Changing a minibinder against a DUF4440 domain-containing protein, one step at a time

The target is a DUF4440 domain-containing protein from Candidatus Competibacteraceae bacterium, and the binder is an 88-residue minibinder.

Target sequence: MLALAGHGVWAADQIPVPAASSQAPSPKVVGSTADEALLKERVLARWQALIDRKFDAIYQFETPAYRAIYTPSQVRSQNSGQLEWRMVTVKKIDYDGSDVARIQLEVAYRYADPGSGGQPFDMKQTVREIWLRKDGQWWHQQS

Starting binder sequence: QKLRKKFHIEIQSEEKDGKIIYHVTIRVNDKVYEFSFSFDKDGKVKVHKKPEDKKAKKLVKIVAKIVKFNKNPKRFFIILLELLKLLQ

Computed backbone of the complex, before any changes:
């Protein structure tokens, strides 16, 4: 689910996403206002796909190294569980050098099993993700 | 509203002195459990703030499992059910 490994996400089956700016707008700049805004936008876009249950859409946010090995359907199958993601907030970003960002998120979700008969659980949890800069773009690192 | 228990579970974490400390708040209707813990280098649970409940040891243990097994949806669900049973 959360924190330790950040591996609870699914990808959508989509035709190529409009190019994330893979050209290098700033290969060395870390933490600038513009760079951080781009990072936040991609982090939130990936989570919005999870909230919208468009699990195949998260594939395009994964690192190129991951995508060279794994397929969109493999990512999709890992994320199609019964959790209902409801809200995400970026709480903190810590940079580790120029190419690593450690993201602290607060995520709200519910267990969406109708068979549980109305035992509503509301969960809120800190999620930690690692994002890597490569070739001028920020990518989510699968754990 | 009839009798169904509403569970609100909040697991927040912070990094302090190179380790992660988990701060847990569980609300079951009007009852609140609060505690915090971390994992030592051997993976054992170290309690920093005990819940005010007779079942303190079991509560911390079950939530620590939730944190450890969050990548396995089937196992996560089973552990959640254990927690709910304990809170009954």
């Amino acid at each position: 689910m959360l924190a330790l490994a950040g591996h609870g996400v699914w990808a959508a089956d989509q035709i190529p996403v409009p190019a994330a700016s893979s050209q290098a707008p700033s290969p060395k700049v870390v933490g600038s206002t513009a760079d951080e805004a781009l990072l936040k936008e991609r982090v939130l876009a990936r989570w919005q796909a999870l909230i919208d249950r468009k699990f195949d859409a998260i594939y395009q946010f994964e690192t190129p190294a991951y995508r060279a090995i794994y397929t969109p359907s493999q990512v999709r199958s890992q994320n199609s569980g019964q959790l209902e993601w409801r809200m995400v907030t970026v709480k903190k970003i810590d940079y580790d050098g120029s190419d690593v960002a450690r993201i602290q998120l607060e995520v709200a979700y519910r267990y969406a099993d109708p068979g549980s008969g109305g035992q509503p659980f509301d969960m809120k949890q800190t999620v930690r993700e690692i994002w890597l800069r490569k070739d001028g773009q920020w990518w989510h690192q699968q754990s | 509203q009839k009798l169904r228990k509403k569970f609100h579970i909040e697991i927040q974490s912070e990094e302090k002195d190179g380790k992660i400390i988990y701060h847990v708040t569980i609300r079951v209707n009007d009852k609140v459990y609060e505690f915090s813990f971390s994992f030592d280098k051997d993976g054992k649970v170290k309690v920093h703030k005990k819940p005010e409940d007779k079942k303190a040891k079991k509560l911390v243990k079950i939530v620590a499992k939730i944190v450890k097994f969050n990548k396995n949806p089937k196992r996560f669900f089973i552990i959640l059910l254990e927690l709910l049973k304990l809170l009954q």

Every structure and every binding effect described here was computed from structural models; none was measured.

1. The first mutation was F to Y at position 7 of the binder. Binding to the target was predicted to improve on the starting design, so Y7 was carried forward. Position 7 lies on the binder's first strand, where F7 had stacked against target F121 and paired through its backbone with P120 and D122. Y7 kept the F121 contact and the pairing with D122, but lost the pairing with P120. Tyrosine probably suited the site because it keeps the aromatic ring while adding a polar hydroxyl.

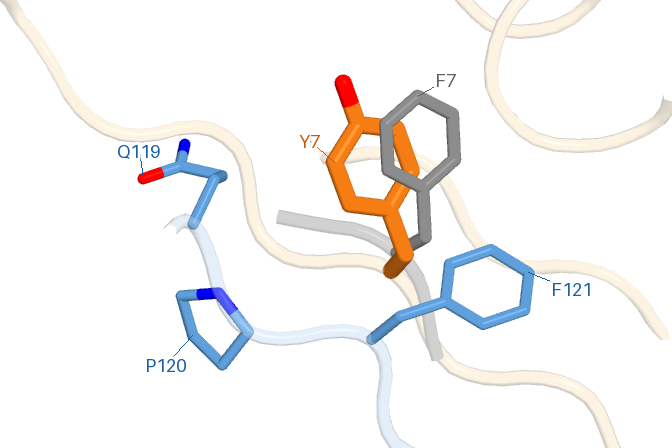
Close-up of F to Y at position 7, with the old side chain in gray, the new one in orange and target residues Q119, P120 and F121 in blue. The close-ups each come from a single predicted structure, whose polar contacts are dashed; only those that persist from model to model count as bonds in the text.

2. Next came N to Q at position 70, in the loop before the binder's second helix. Engagement of the target was predicted to strengthen, and Q70 joined the best design so far. N70 had made only slight contact with target Y109 and Q125. Q70 formed a hydrogen bond to Q125, and the binder shifted somewhat on the target. The likely reason is length: glutamine carries the same amide as asparagine on a longer side chain.

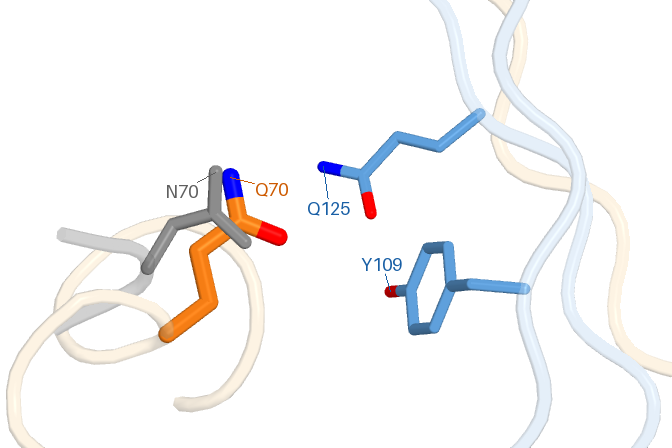
Close-up of N to Q at position 70, with target residues Y109 and Q125.

3. The third mutation was S to F at position 13, towards the end of the first strand. Compared with the best design so far, this variant was predicted to be a far weaker binder, and S13 was kept. S13 had bonded to target R128 through its side chain, and to T126 and R128 through its backbone. F13 lay against Q104, T126 and R128 but kept only the backbone bond to T126. Phenylalanine cannot replace the serine hydroxyl's hydrogen bond, which probably explains at least part of the loss.

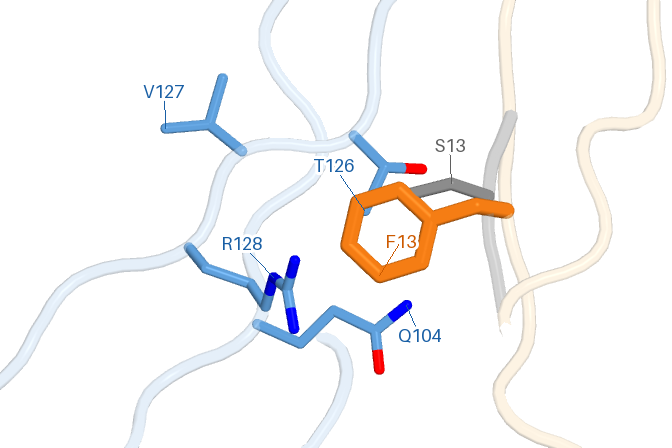
Close-up of S to F at position 13, with target residues Q104, T126, V127 and R128.

4. At position 10, also on the first strand, the mutation was E to K. The variant was expected to bind the target much less tightly than the best design so far, so E10 stayed. E10 had rested against target K124. K10 made only marginal contact with K124 and E106, and neighboring Q12 lost its hydrogen bonds to E106 and T126 as the binder shifted. A plausible cause is charge: glutamate complements K124, whereas lysine repels it.

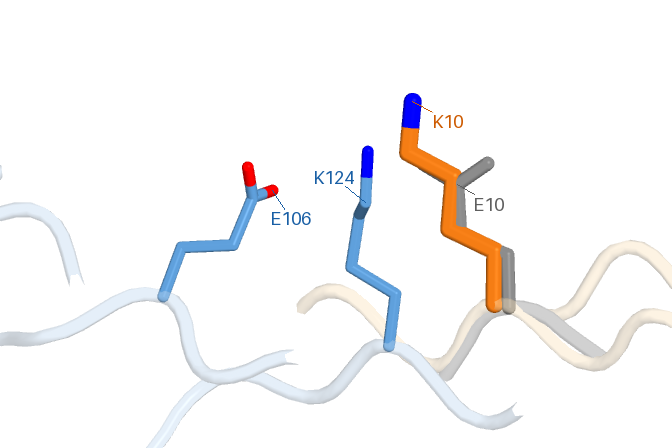
Close-up of E to K at position 10, with target residues E106 and K124.

5. The fifth mutation returned to position 7, this time Y to V. It was probably a change for the worse, according to the prediction, and Y7 was retained. V7 still touched target Q119 and F121 and still paired through its backbone with D122, although the binder's placement moved. The list of contacts therefore looks the same; what changed was the side chain itself. Valine is smaller and has no aromatic ring, so it probably covered F121 less well.

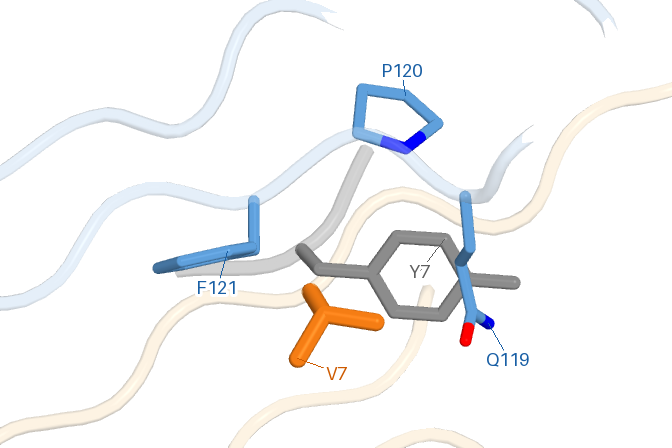
Close-up of Y to V at position 7, with target residues Q119, P120 and F121.

6. Two mutations were made together: I to L at position 62, in the first helix, and P to L at position 73, in the second. With both in the binder, predicted affinity for the target rose, and both were carried forward. Neither original residue had a steady target contact. L62 still had none, while L73 settled against target W10 and L83. The binder also shifted: Q70 exchanged its bond to Q125 for one to the backbone of L4, F77 gained contacts with F121 and M123, and L84 lost its contact with F121. The new hydrophobic contact at position 73 may have helped, but the two mutations were not tested apart.

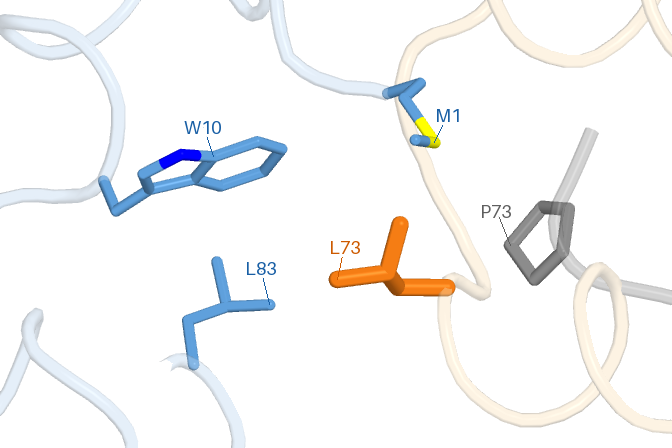
Close-up of P to L at position 73, with target residues M1, W10 and L83.

7. I to L at position 9, on the first strand, came next. Binding to the target was predicted to be much poorer than for the best design so far, and I9 was kept. Both I9 and L9 lay against target F121 and M123, and both paired through the backbone with D122 and K124. Elsewhere, L84 regained F121 while Q70 lost its bond to the backbone of L4. These contacts do not account for so large a drop.

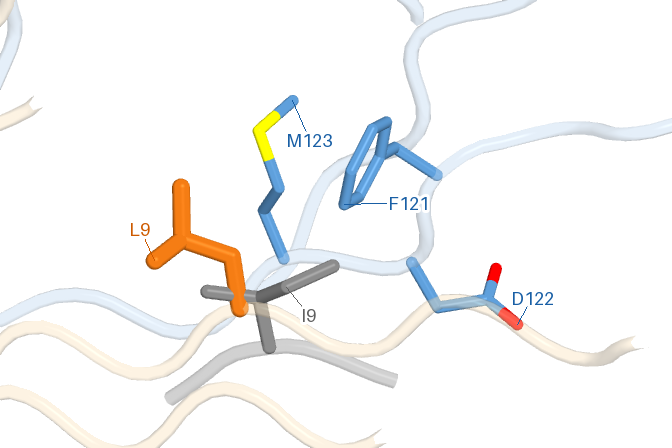
Close-up of I to L at position 9, with target residues F121, D122 and M123.

8. Another pair followed: E to N at position 14, on the first strand, and Q to K at position 70. Engagement of the target was predicted to weaken, and neither mutation was kept. E14 and N14 alike only grazed target R128. Q70 had bonded to the backbone of A3 and L4, whereas K70 made just a slight contact with Q125. The binder shifted, and F77 left F121 and M123 for Q82, while F76 gained L83 and Y109. Loss of the glutamine's hydrogen bonds may have contributed, but the pair cannot be separated.

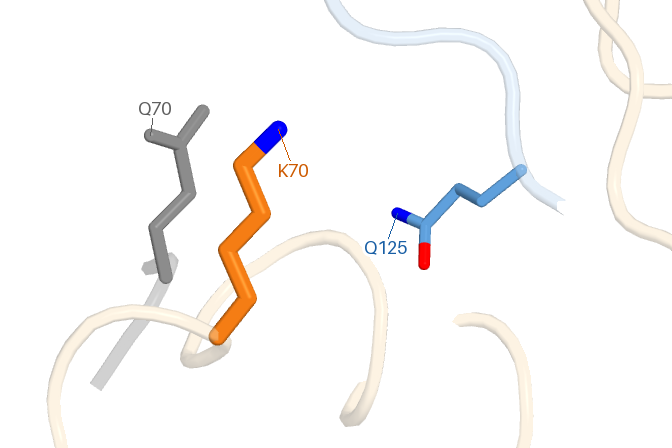
Close-up of Q to K at position 70, with the old binder laid onto the new pose and target residue Q125.

9. Position 70 was then changed alone, from Q to T. Compared with the best design so far, the variant was predicted to be a far weaker binder, and Q70 remained. T70 lost the bonds to the backbone of target A3 and L4 and only brushed Q125. As the binder shifted, F77 again gave up F121 and M123, while L80 gained Y111. Threonine is shorter than glutamine and lacks its amide, which probably put those hydrogen bonds out of reach.

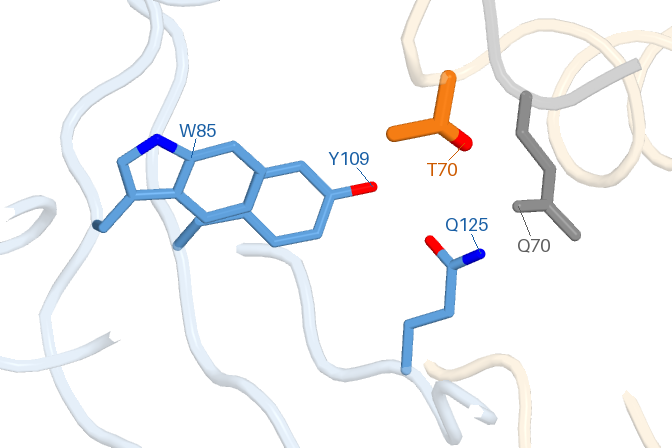
Close-up of Q to T at position 70, with the old binder laid onto the new pose and target residues W85, Y109 and Q125.

10. The tenth mutation was H to Y at position 8, on the first strand. The variant was predicted to bind the target about as tightly as the best design so far, and H8 was kept. H8 had made little contact with target D122; Y8 lay more fully against it. Meanwhile, Q70 lost its bond to the backbone of L4 as the binder shifted. The gain and the loss may have offset each other.

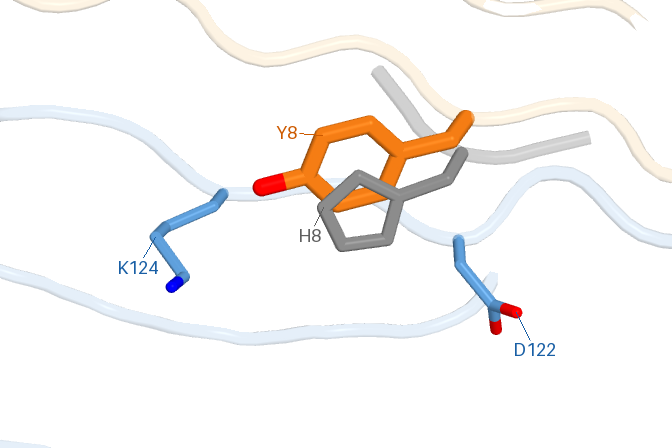
Close-up of H to Y at position 8, with target residues D122 and K124.

11. At position 11, in the middle of the first strand, the mutation was I to H. This was predicted to be a much worse binder, and I11 was kept. I11 had paired through its backbone with target K124 and T126 and covered Q125 with its side chain. With H11, the modelling gave no placement reliable enough to interpret contact by contact. The likely problem is polarity, since histidine replaced a purely hydrophobic side chain.

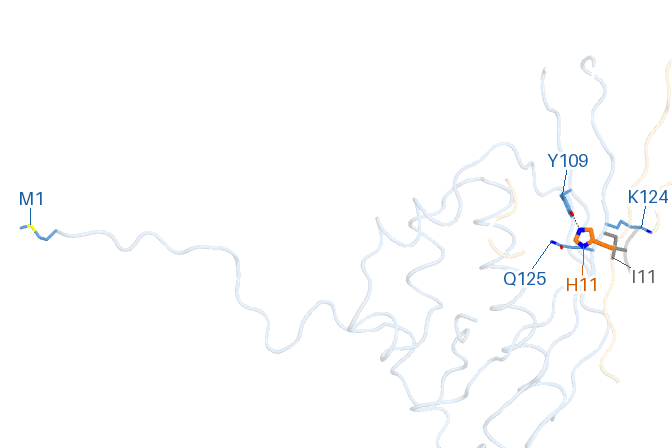
Close-up of I to H at position 11, with target residues M1, Y109, K124 and Q125.

12. Position 70 was revisited with Q to M. With methionine in the binder, predicted affinity for the target fell, and Q70 stayed. M70 rested against target W10 but lost the hydrogen bonds to the backbone of A3 and L4, and the binder shifted. Methionine is of similar length to glutamine but has no amide, so hydrogen bonding, rather than reach alone, probably matters here.

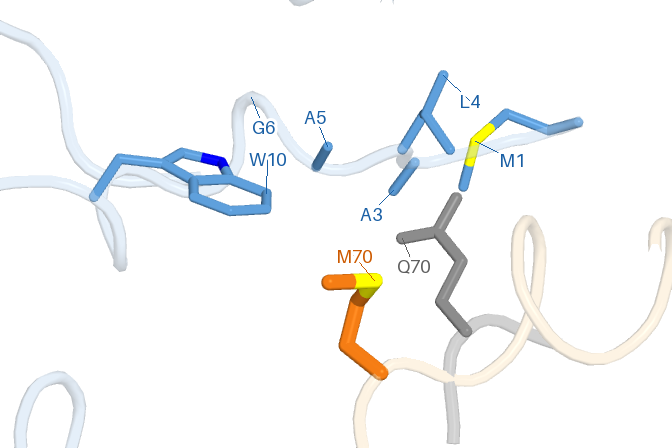
Close-up of Q to M at position 70, with target residues M1, A3, L4, A5, G6 and W10.

13. Position 11 was tried again, with I to N. Binding to the target was predicted to be far weaker than for the best design so far, and I11 was retained. N11 kept both the backbone pairing with target K124 and T126 and the contact with Q125. Around it the binder shifted: I9 lost F121 and Q70 lost its bond to L4, while F76 gained M123 and L84 gained F121. As with histidine, the likely cost was putting a polar side chain in place of a hydrophobic one.

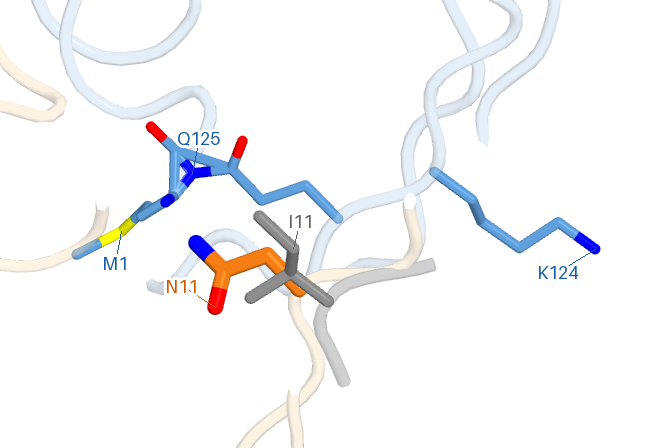
Close-up of I to N at position 11, with target residues M1, K124 and Q125.

14. The next mutation was L to K at position 84, near the end of the second helix. Engagement of the target was predicted to strengthen, and K84 was carried forward. L84 had only grazed target F121. K84 lay against F121 and its side chain bonded to the backbone of Q119. The binder shifted as well: Q70 now bonded to Y109 and Q125 instead of L4, and F77 moved off F121 and M123. Lysine's long, polar-tipped side chain probably allowed it to do both jobs at position 84.

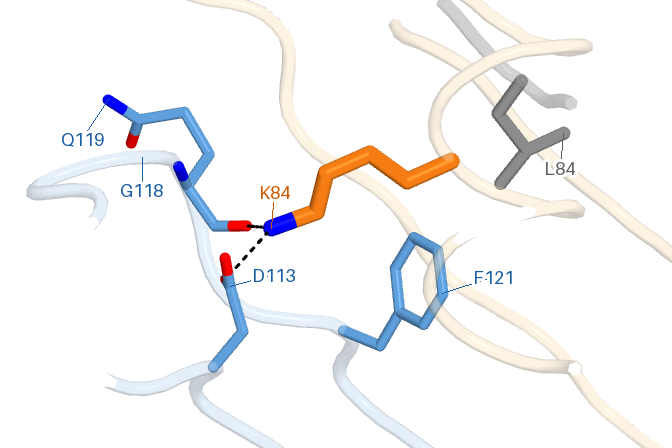
Close-up of L to K at position 84, with the old binder laid onto the new pose and target residues D113, G118, Q119 and F121.

15. L to I at position 80, in the second helix, followed. Compared with the best design so far, the variant was predicted to be the weaker binder, and L80 was kept. Both side chains lay against target Y111 and F121, and binder L73 even gained a contact with target S80. The contacts give no clear reason for the loss.

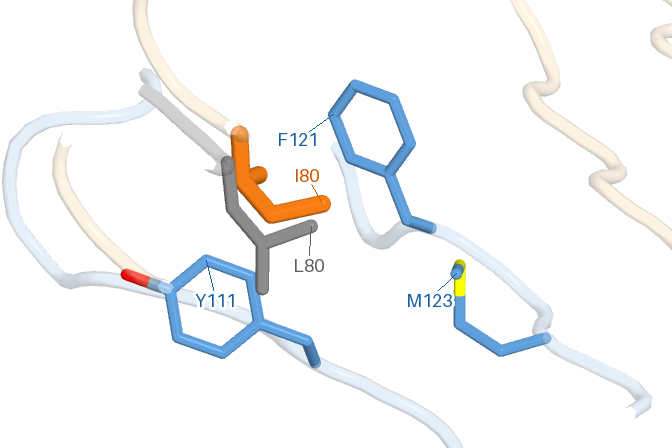
Close-up of L to I at position 80, with target residues Y111, F121 and M123.

16. Position 7 was changed once more, from Y to W. The variant was predicted to bind the target less tightly than the best design so far, and Y7 was kept. W7 held F121 and the backbone pairing with D122 but lost contact with Q119. Nearby, I11 lost Q125, Q70 lost its bond to Y109, and F77 lost S80. Tryptophan is aromatic too, so its greater bulk is the likelier problem.

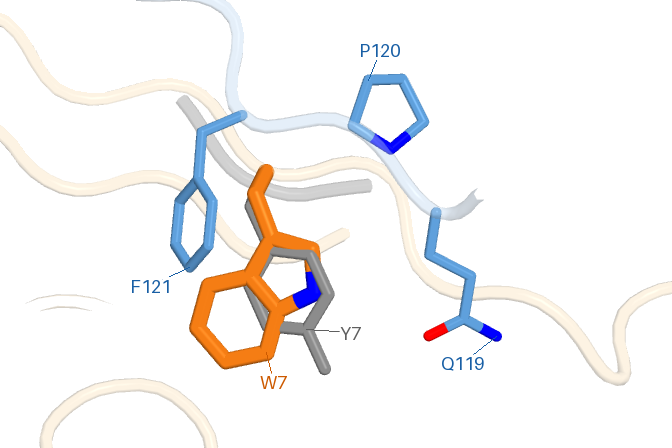
Close-up of Y to W at position 7, with target residues Q119, P120 and F121.

17. Finally, two mutations were combined: Q to R at position 12, on the first strand, and F to H at position 77, in the second helix. Together they were probably a change for the worse, by prediction, and neither was kept. Q12 had bonded to target E106 and T126; R12 only grazed T126. F77 had covered S80, Q82, L83 and Y111; H77 kept Y111, adding a hydrogen bond to it, but lost the other three. Lost polar contacts at 12 and lost hydrophobic cover at 77 could each have contributed, and the pair does not show which mattered more.

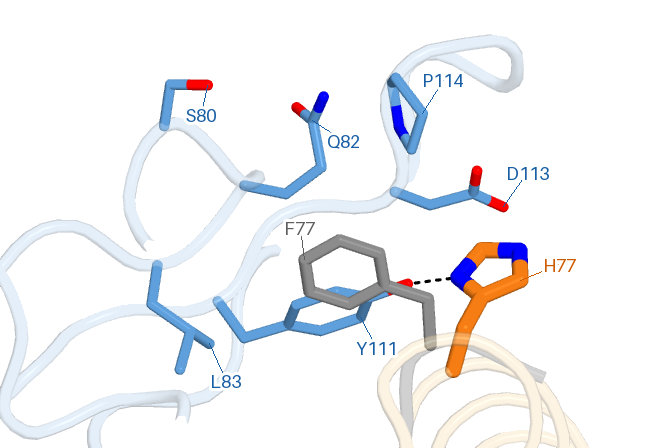
Close-up of F to H at position 77, with target residues S80, Q82, L83, Y111, D113 and P114.

The overall best was the design from step 14, which carries Y7, L62, Q70, L73 and K84. It was predicted to bind far more strongly than the starting design.

Final binder sequence: QKLRKKYHIEIQSEEKDGKIIYHVTIRVNDKVYEFSFSFDKDGKVKVHKKPEDKKAKKLVKLVAKIVKFQKNLKRFFIILLELKKLLQ

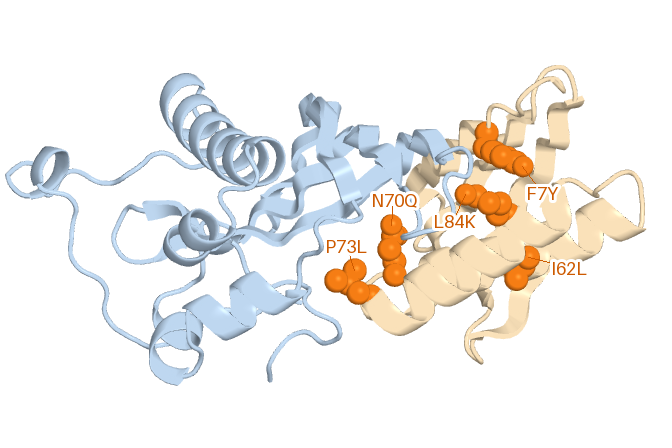
The whole final complex, with the target in pale blue, the binder in pale orange and the side chains that differ from the start as orange spheres.

What this target wants from a binder, as far as the predictions go, is a strand paired along its 120 to 128 stretch and a helix covering F121 and its surroundings. On the strand, they favor tyrosine at position 7, where valine and tryptophan both did worse, and isoleucine at 9 and 11. Leucine at 9 was costly for reasons the contacts do not show, and polar residues at 11 were costly both times. They also favor glutamate at 10, near K124, and a small hydroxyl side chain at 13, near R128. Position 8 tolerated either histidine or tyrosine.

At position 70, the predictions favor glutamine, whose amide found hydrogen-bonding partners in more than one pose; threonine and methionine did worse, as did lysine when paired with a change at 14. On the second helix, they favor leucine at 80 and lysine at 84, which reaches Q119 while covering F121. Leucine at 73 looks useful, but it was tested only alongside the change at 62. Q12 and F77 also look worth keeping, though they were changed only together. The things to avoid are a positive charge at 10, a bulky ring at 13 and polar replacements at 11.